A nanobody against an Acinetobacter helicase domain

The surface covered by this nanobody was a patch of helices and loops, with hydrophobic side chains lying among acidic ones. It belonged to a DnaB-like helicase N-terminal domain-containing protein from Acinetobacter baumannii.

The target sequence was: MHNIPMEQAVLTALMTVDNSFDVVSNDLDVECFFPERHKQIFQAIADLANENKPYDFVMVEQQLKQKNVIHLMGGSEYLLQMSSEAPS

The binder began as: EVQLVESGGGLVQPGGSLRLSCAASGSISSIQTMAWYRQAPGKGRELVAGIFSGGELYYADSVKGRFTISRDNAKNTLYLQMNSLRPEDTAVYYCAFIIRGPGGRPGRLYWGQGTLVTVSS

Computed backbone of the complex, before any changes:
């Protein structure tokens, strides 16, 4: 069963809560996410975390552009659209 | 601490124009992304327009050709020029900035309080 809003909430939380990847890294992997766009966002977060870099919205946006995969989510606006569903 | 203050909302007739402003104040290190969202009564908050960290612009399909987003970097101010307004544009408009903190801290998303735009005869 796939739950896109739940996946969006998890990805948004990872990008907004400091040091959150370390808390979940034993329990989540890329295969927990259904659409390819979510898999790529999660992979970008994981790669940044493993390099000890921030994985906030802008860092993830830059990583996705560098990997030439930002088009899979229709552009950078998808990252901001996910965040509108999880207000602070 | 960062505060975003929107202004420029109001009541306007269909076909009219409004210009929204959003000024950031406080301890501002590096503004990386700027966006306008809106929320109509009983609906979720939607992204209307954005300026991303690389300078790329985004517009929702419902506003393309009618709205123009722009920024004044010296004033830490974001603008939204809204032309050819329609009743369905009625909403509270919020600005949002992603601002990177000092010392390499992660960027954070900050929200304004909102400014009401009503488009009605």

However plausible they seem, all structures and binding effects here were computed, not measured. Numbering runs sequentially along each chain, without an antibody scheme. Each variant was made from, and compared with, the best binder so far, the parent sequence.

We began with L109A in CDR3, where leucine grazed target Phe57 and Ser83. Predicted affinity was much lower, and no reliable pose emerged. Such light contacts hardly explained the loss; perhaps leucine also supported its own loop.

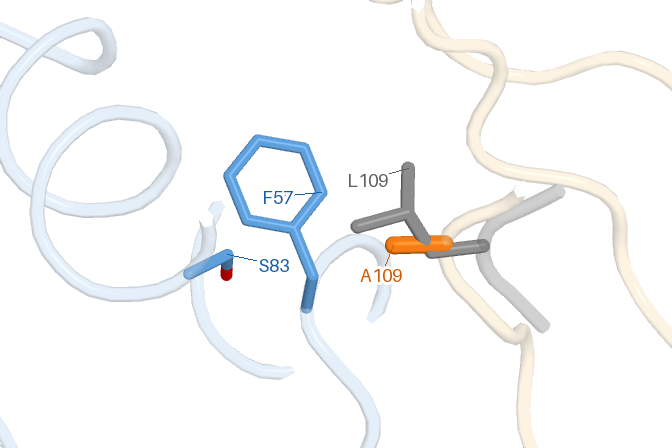
L109A is shown beside target Phe57 and Ser83, with the old side chain gray, the new orange and target residues blue. Dashes in these pictures mark polar contacts in a single prediction; the discussion ignores those that don't recur across predictions.

F52Y added a hydroxyl to a CDR2 ring resting against target Glu61, Ser76, Glu77 and Leu80. The edit was computed to be unfavorable. The pose became uncertain, possibly because the hydroxyl was hard to bury there.

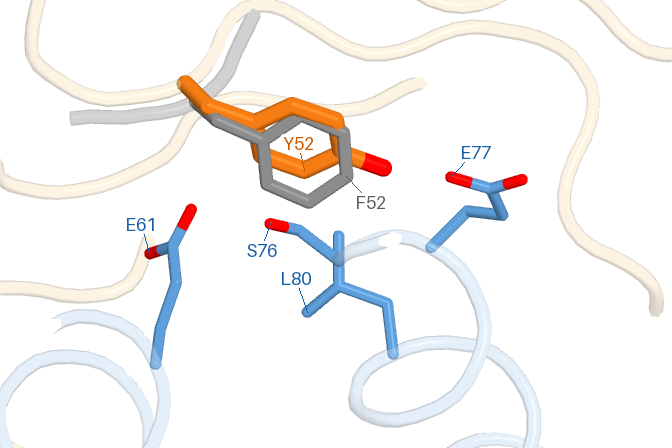
F52Y is shown with target Glu61, Ser76, Glu77 and Leu80.

In CDR1, Q32E replaced a glutamine lying against target Val58. Predicted affinity was higher, and this became the parent sequence. Glu32 kept that contact, and binder Arg45 gained a hydrogen bond to the target's Glu85 backbone. With the new negative charge close to target Asp56, the local contacts did not explain the gain.

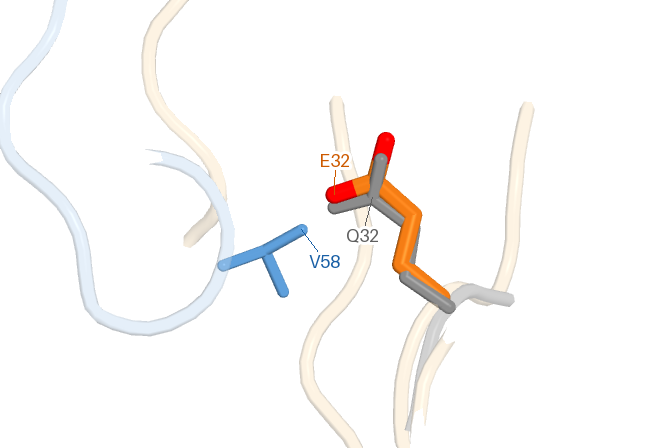
Q32E appears beside target Val58.

P106V changed a CDR3 proline that leaned on target Pro54. By the model, this variant was more likely to bind, and the edit was kept. Valine still met Pro54, while binder Glu32 no longer sat close to target Asp56. Releasing proline's backbone constraint may have let the interface settle.

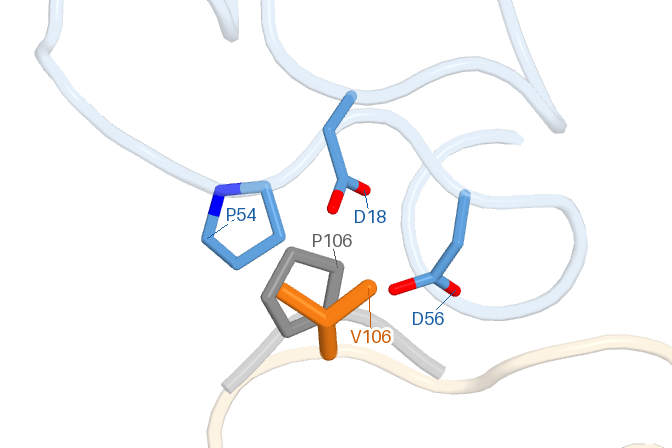
P106V is drawn with target Asp18, Pro54 and Asp56.

Next came Y58V+V106I+G107T. In CDR2, Tyr58 had touched target Glu77 and hydrogen-bonded to Gln81; in CDR3, Val106 met target Pro54, and the Gly107 backbone bonded to target Asp56. The combination was computed to be strongly unfavorable. Threonine added contacts with target Asp56 and Val58, but the tyrosine's hydrogen bond vanished and framework contacts shifted. No single edit could be blamed.

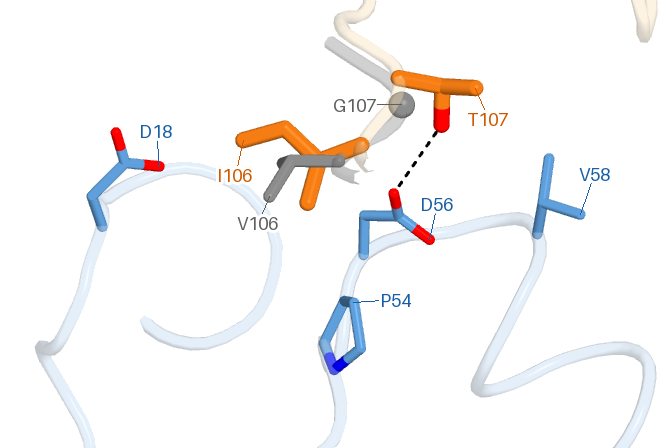
V106I+G107T is shown with target Asp18, Pro54, Asp56 and Val58.

E56R reversed a CDR2 charge that formed a salt bridge with target Lys65. Predicted affinity was far lower, with no dependable pose. Arginine probably traded attraction to that lysine for repulsion.

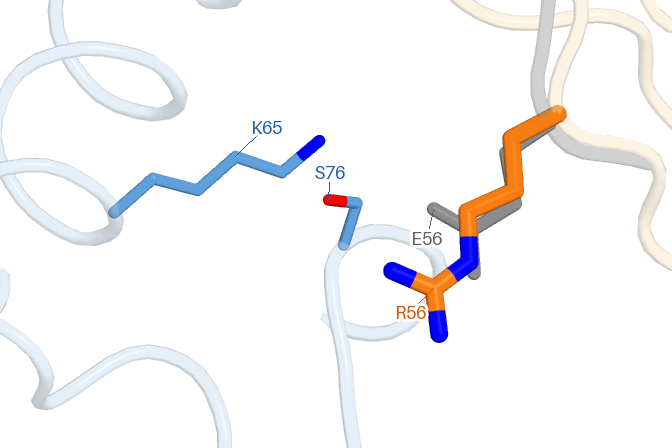
E56R appears with target Lys65 and Ser76.

F52Y was tried in the updated parent sequence, where phenylalanine touched target Ser76, Glu77 and Leu80. The model made it much less likely to bind and could not place it reliably, again suggesting a poor fit for the hydroxyl.

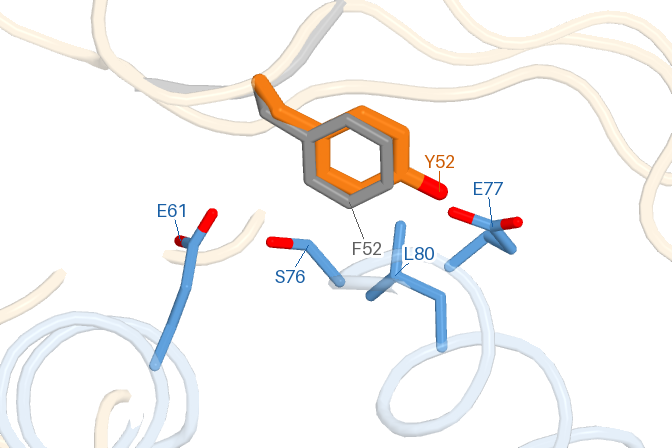
F52Y is drawn among target Glu61, Ser76, Glu77 and Leu80.

S53G+I98L+L109S altered CDR2's Ser53, which brushed target Val58, Glu61 and Gln62, along with two CDR3 residues: Ile98, against target Phe57 and Val58, and Leu109, against Phe57. Predicted affinity was much lower, and the pose was unresolved. Disturbed hydrophobic packing around Phe57 was one possible cause.

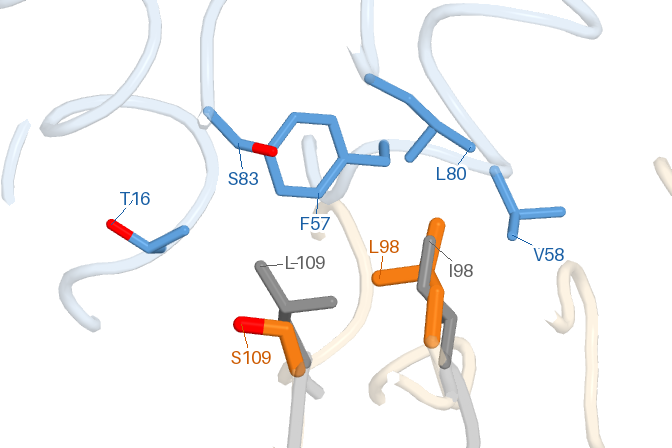
I98L+L109S is shown with target Thr16, Phe57, Val58, Leu80 and Ser83.

G107Y put a ring on the glycine whose backbone bonded to target Asp56. This was computed to be unfavorable. Tyrosine kept the bond and lay against target Asp56 and Val58, but binder Arg100 lost its salt bridge to the former, and binder Ile98 lost the latter. The ring apparently displaced more useful partners.

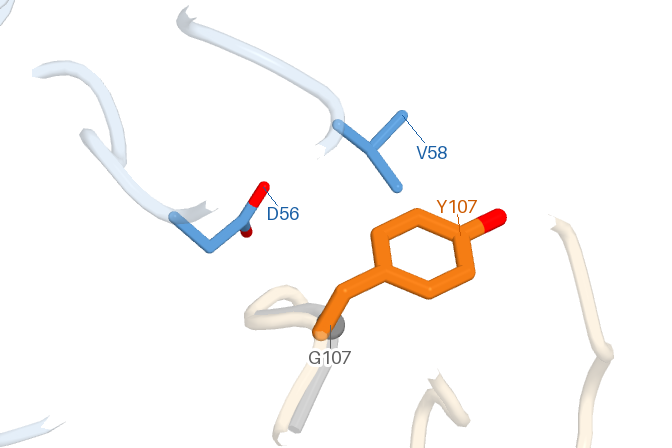
G107Y appears beside target Asp56 and Val58.

S53Y+Y58K+G107F replaced that same glycine, the serine near target Gln62, and the tyrosine contacting target Glu77 and Gln81. Binding was far less likely, by the model. Tyr53 hydrogen-bonded to Gln62 and Lys58 paired with Glu77, while Phe107 covered target Asp56 and Val58. However, binder Ile98 again lost Val58, and binder Tyr37 lost its bond to target Leu80. These disruptions may have outweighed the additions.

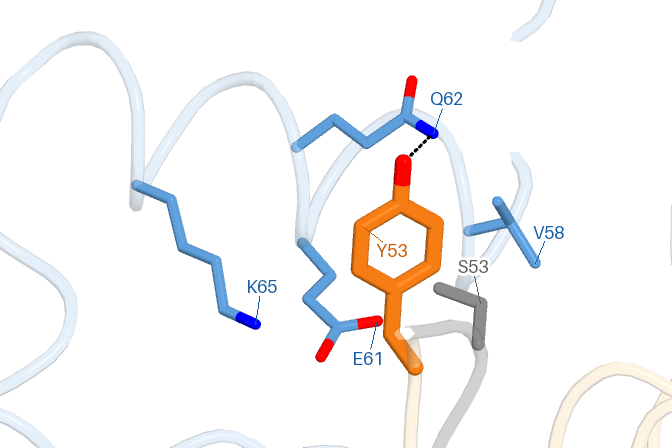
S53Y is drawn with target Val58, Glu61, Gln62 and Lys65.

S53W+R105T+G107V changed the lightly engaged Ser53 and backbone-bonded Gly107, plus CDR3's Arg105, which touched target Pro54 and bonded to the target's Asn52 backbone. Predicted affinity was far lower, and no trustworthy complex formed. Crowding or lost arginine contacts could have been responsible.

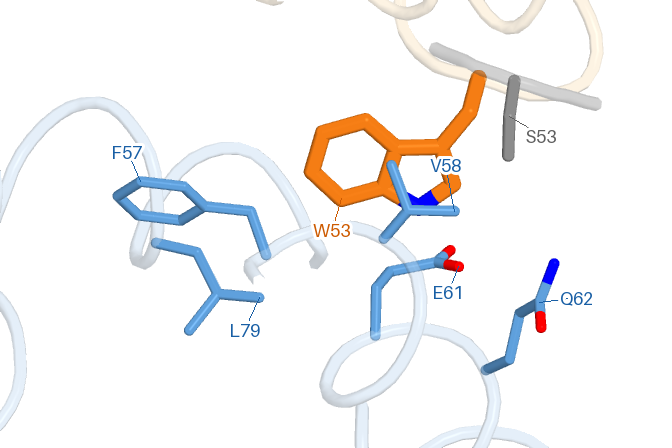
S53W is shown among target Phe57, Val58, Glu61, Gln62 and Leu79.

T33Y enlarged a CDR1 residue that only skimmed target Val58 and Leu80. It was computed to be very unfavorable, leaving the pose in doubt. There was probably no room for a ring, however light the original contact.

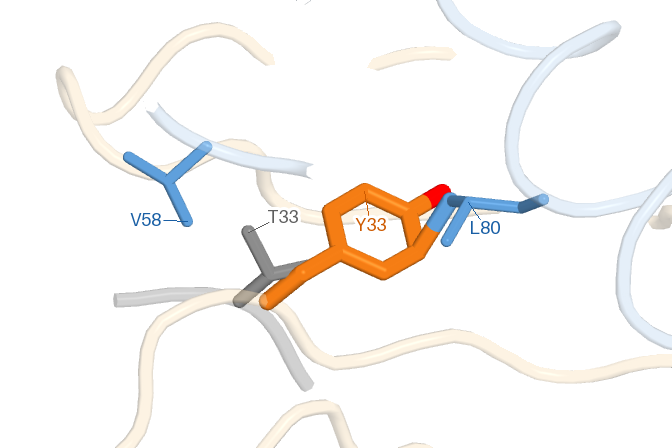
T33Y appears with target Val58 and Leu80.

R108Y replaced a CDR3 arginine salt-bridged to target Asp18. Predicted affinity was essentially unchanged, so the parent sequence stayed. Tyrosine hydrogen-bonded to Asp18 and rested against it, which may have compensated for the lost bridge.

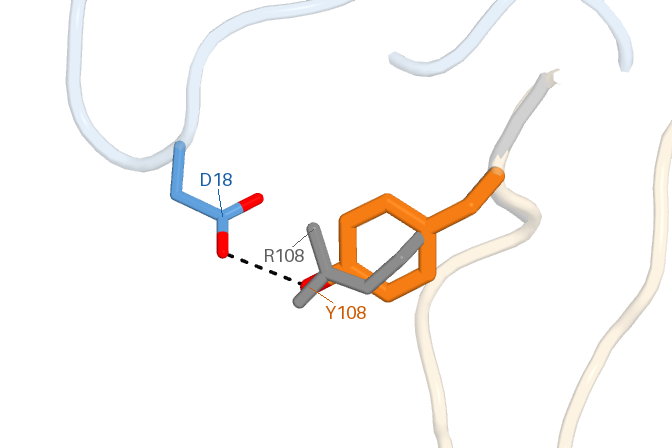
R108Y is drawn beside target Asp18.

S53H+R100D+R105Q changed the serine near target Glu61 and two CDR3 arginines, Arg100 paired with target Asp56 and Arg105 reaching target Asn52 and Pro54. The model found binding much less likely and gave no firm pose. Making this loop more negative beside an acidic surface plausibly contributed.

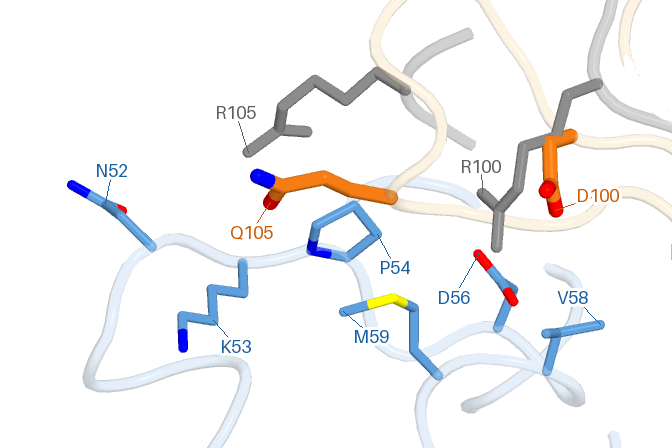
R100D+R105Q is shown with target Asn52, Pro54, Asp56 and their neighbors.

R100E alone reversed the charge paired with target Asp56. Predicted affinity was much lower. Without a reliable pose I can only infer the cause, but swapping a salt bridge for repulsion would fit both acidic replacements.

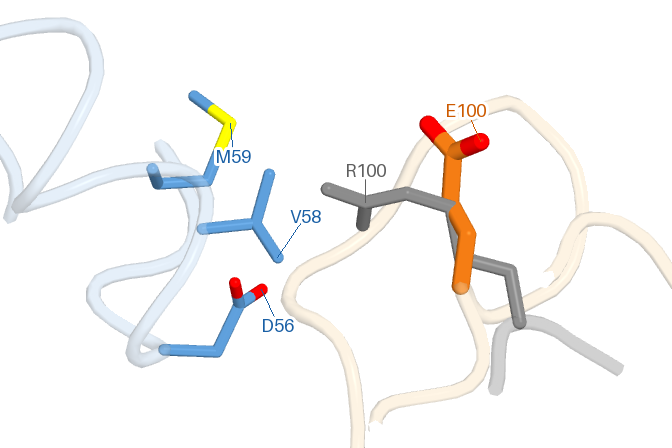
R100E appears with target Asp56, Val58 and Met59.

S53T+Y58A+R100P edited the serine near target Gln62, the tyrosine on target Glu77 and Gln81, and the arginine bridging to target Asp56. The set was computed to be highly unfavorable, and its placement was unclear. Two contacting side chains were gone, and proline may also have distorted CDR3.

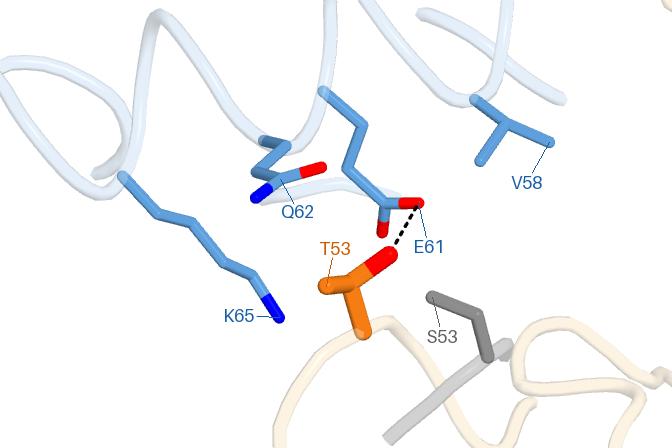
S53T is drawn with target Val58, Glu61, Gln62 and Lys65.

V106L lengthened the side chain resting on target Pro54. By the model, the variant was far less likely to bind, and it had no settled pose. Since both residues are hydrophobic, size or branching probably mattered.

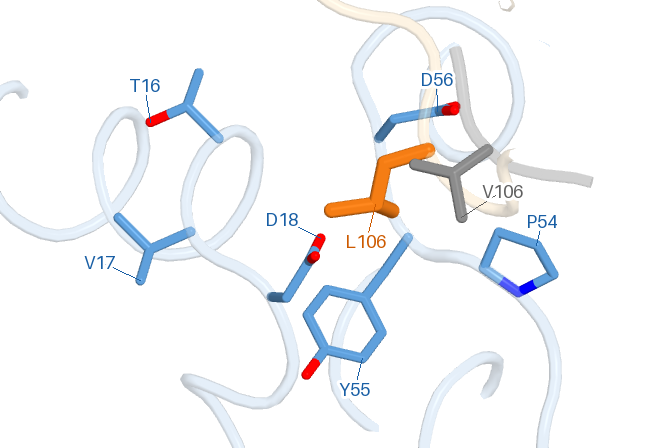
V106L is shown with target Asp18, Pro54, Tyr55 and their neighbors.

T33A+E56R+G104S changed the threonine skimming target Val58 and Leu80, the glutamate paired with target Lys65, and a CDR3 glycine without a consistent partner. Predicted affinity was higher, and all three edits were kept. Ala33 nestled against Leu80, Arg56 formed a salt bridge with target Glu61, and Ser104 hydrogen-bonded to target Asp18. Binder Glu32 gained a bond to the target's Phe57 backbone, though it again approached target Asp56, and binder Val106 left target Pro54. E56R alone had been strongly unfavorable, so its companions may have allowed a shift that gave arginine a partner. Their separate contributions remained unknown.

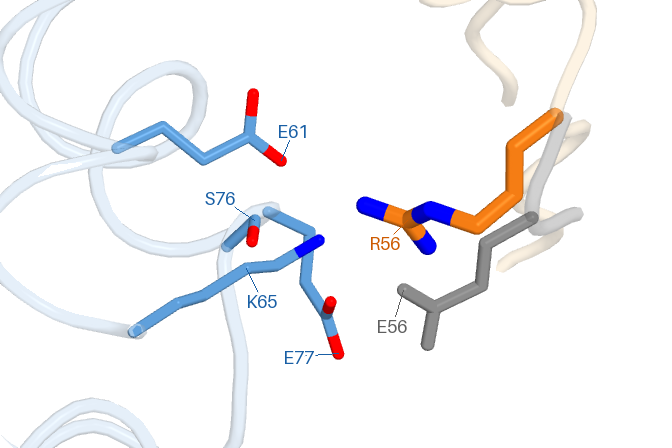
E56R appears among target Glu61, Lys65, Ser76 and Glu77.

That variant was the best overall, carrying Q32E+T33A+E56R+G104S+P106V, with a confidently modelled interface and far higher predicted affinity than the start.

Its sequence was: EVQLVESGGGLVQPGGSLRLSCAASGSISSIEAMAWYRQAPGKGRELVAGIFSGGRLYYADSVKGRFTISRDNAKNTLYLQMNSLRPEDTAVYYCAFIIRGPGSRVGRLYWGQGTLVTVSS

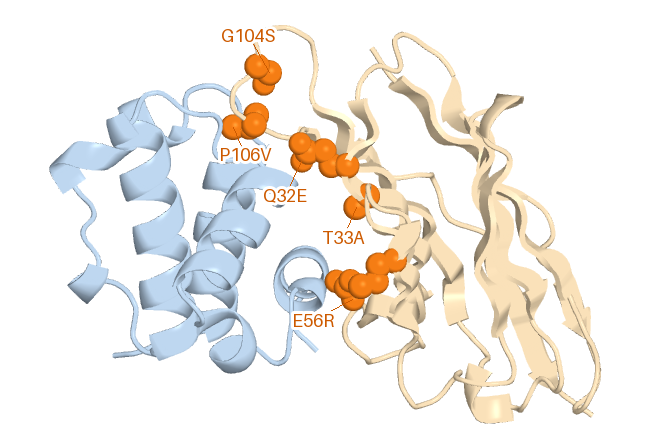
The final complex is shown with the target pale blue, the binder pale orange and the changed side chains as orange spheres.

So what did this target want? Over its Phe57 and Leu80, the predictions favored closely fitted nonpolar side chains: binder Phe52, Ile98 and a small residue at 33, flanked by framework Tyr37, Arg45 and Leu47. They also favored binder Leu109, glutamate at 32, which ended up bonding to the target backbone, and compact valine at 106, finally seated against target Met15 through Asp18 and Tyr55.

The target's acids were best met by positive or hydrogen-bonding partners. Binder Arg100 served target Asp56, and binder Ser104 and Arg108 served target Asp18, with tyrosine tolerated at 108. Binder Tyr58 lay on target Glu77, while binder Arg105 held the target backbone. Arginine at binder position 56 was favored only alongside T33A+G104S.

In the binder, the predictions argued against a hydroxyl on Phe52, a ring at 33, an acid at 100, leucine at 106 and a shortened side chain at 109. Every variant replacing Gly107 or Ser53 also fared worse, although Ser53 was never edited alone. Added bulk that made new contacts at the expense of existing ones was not favored.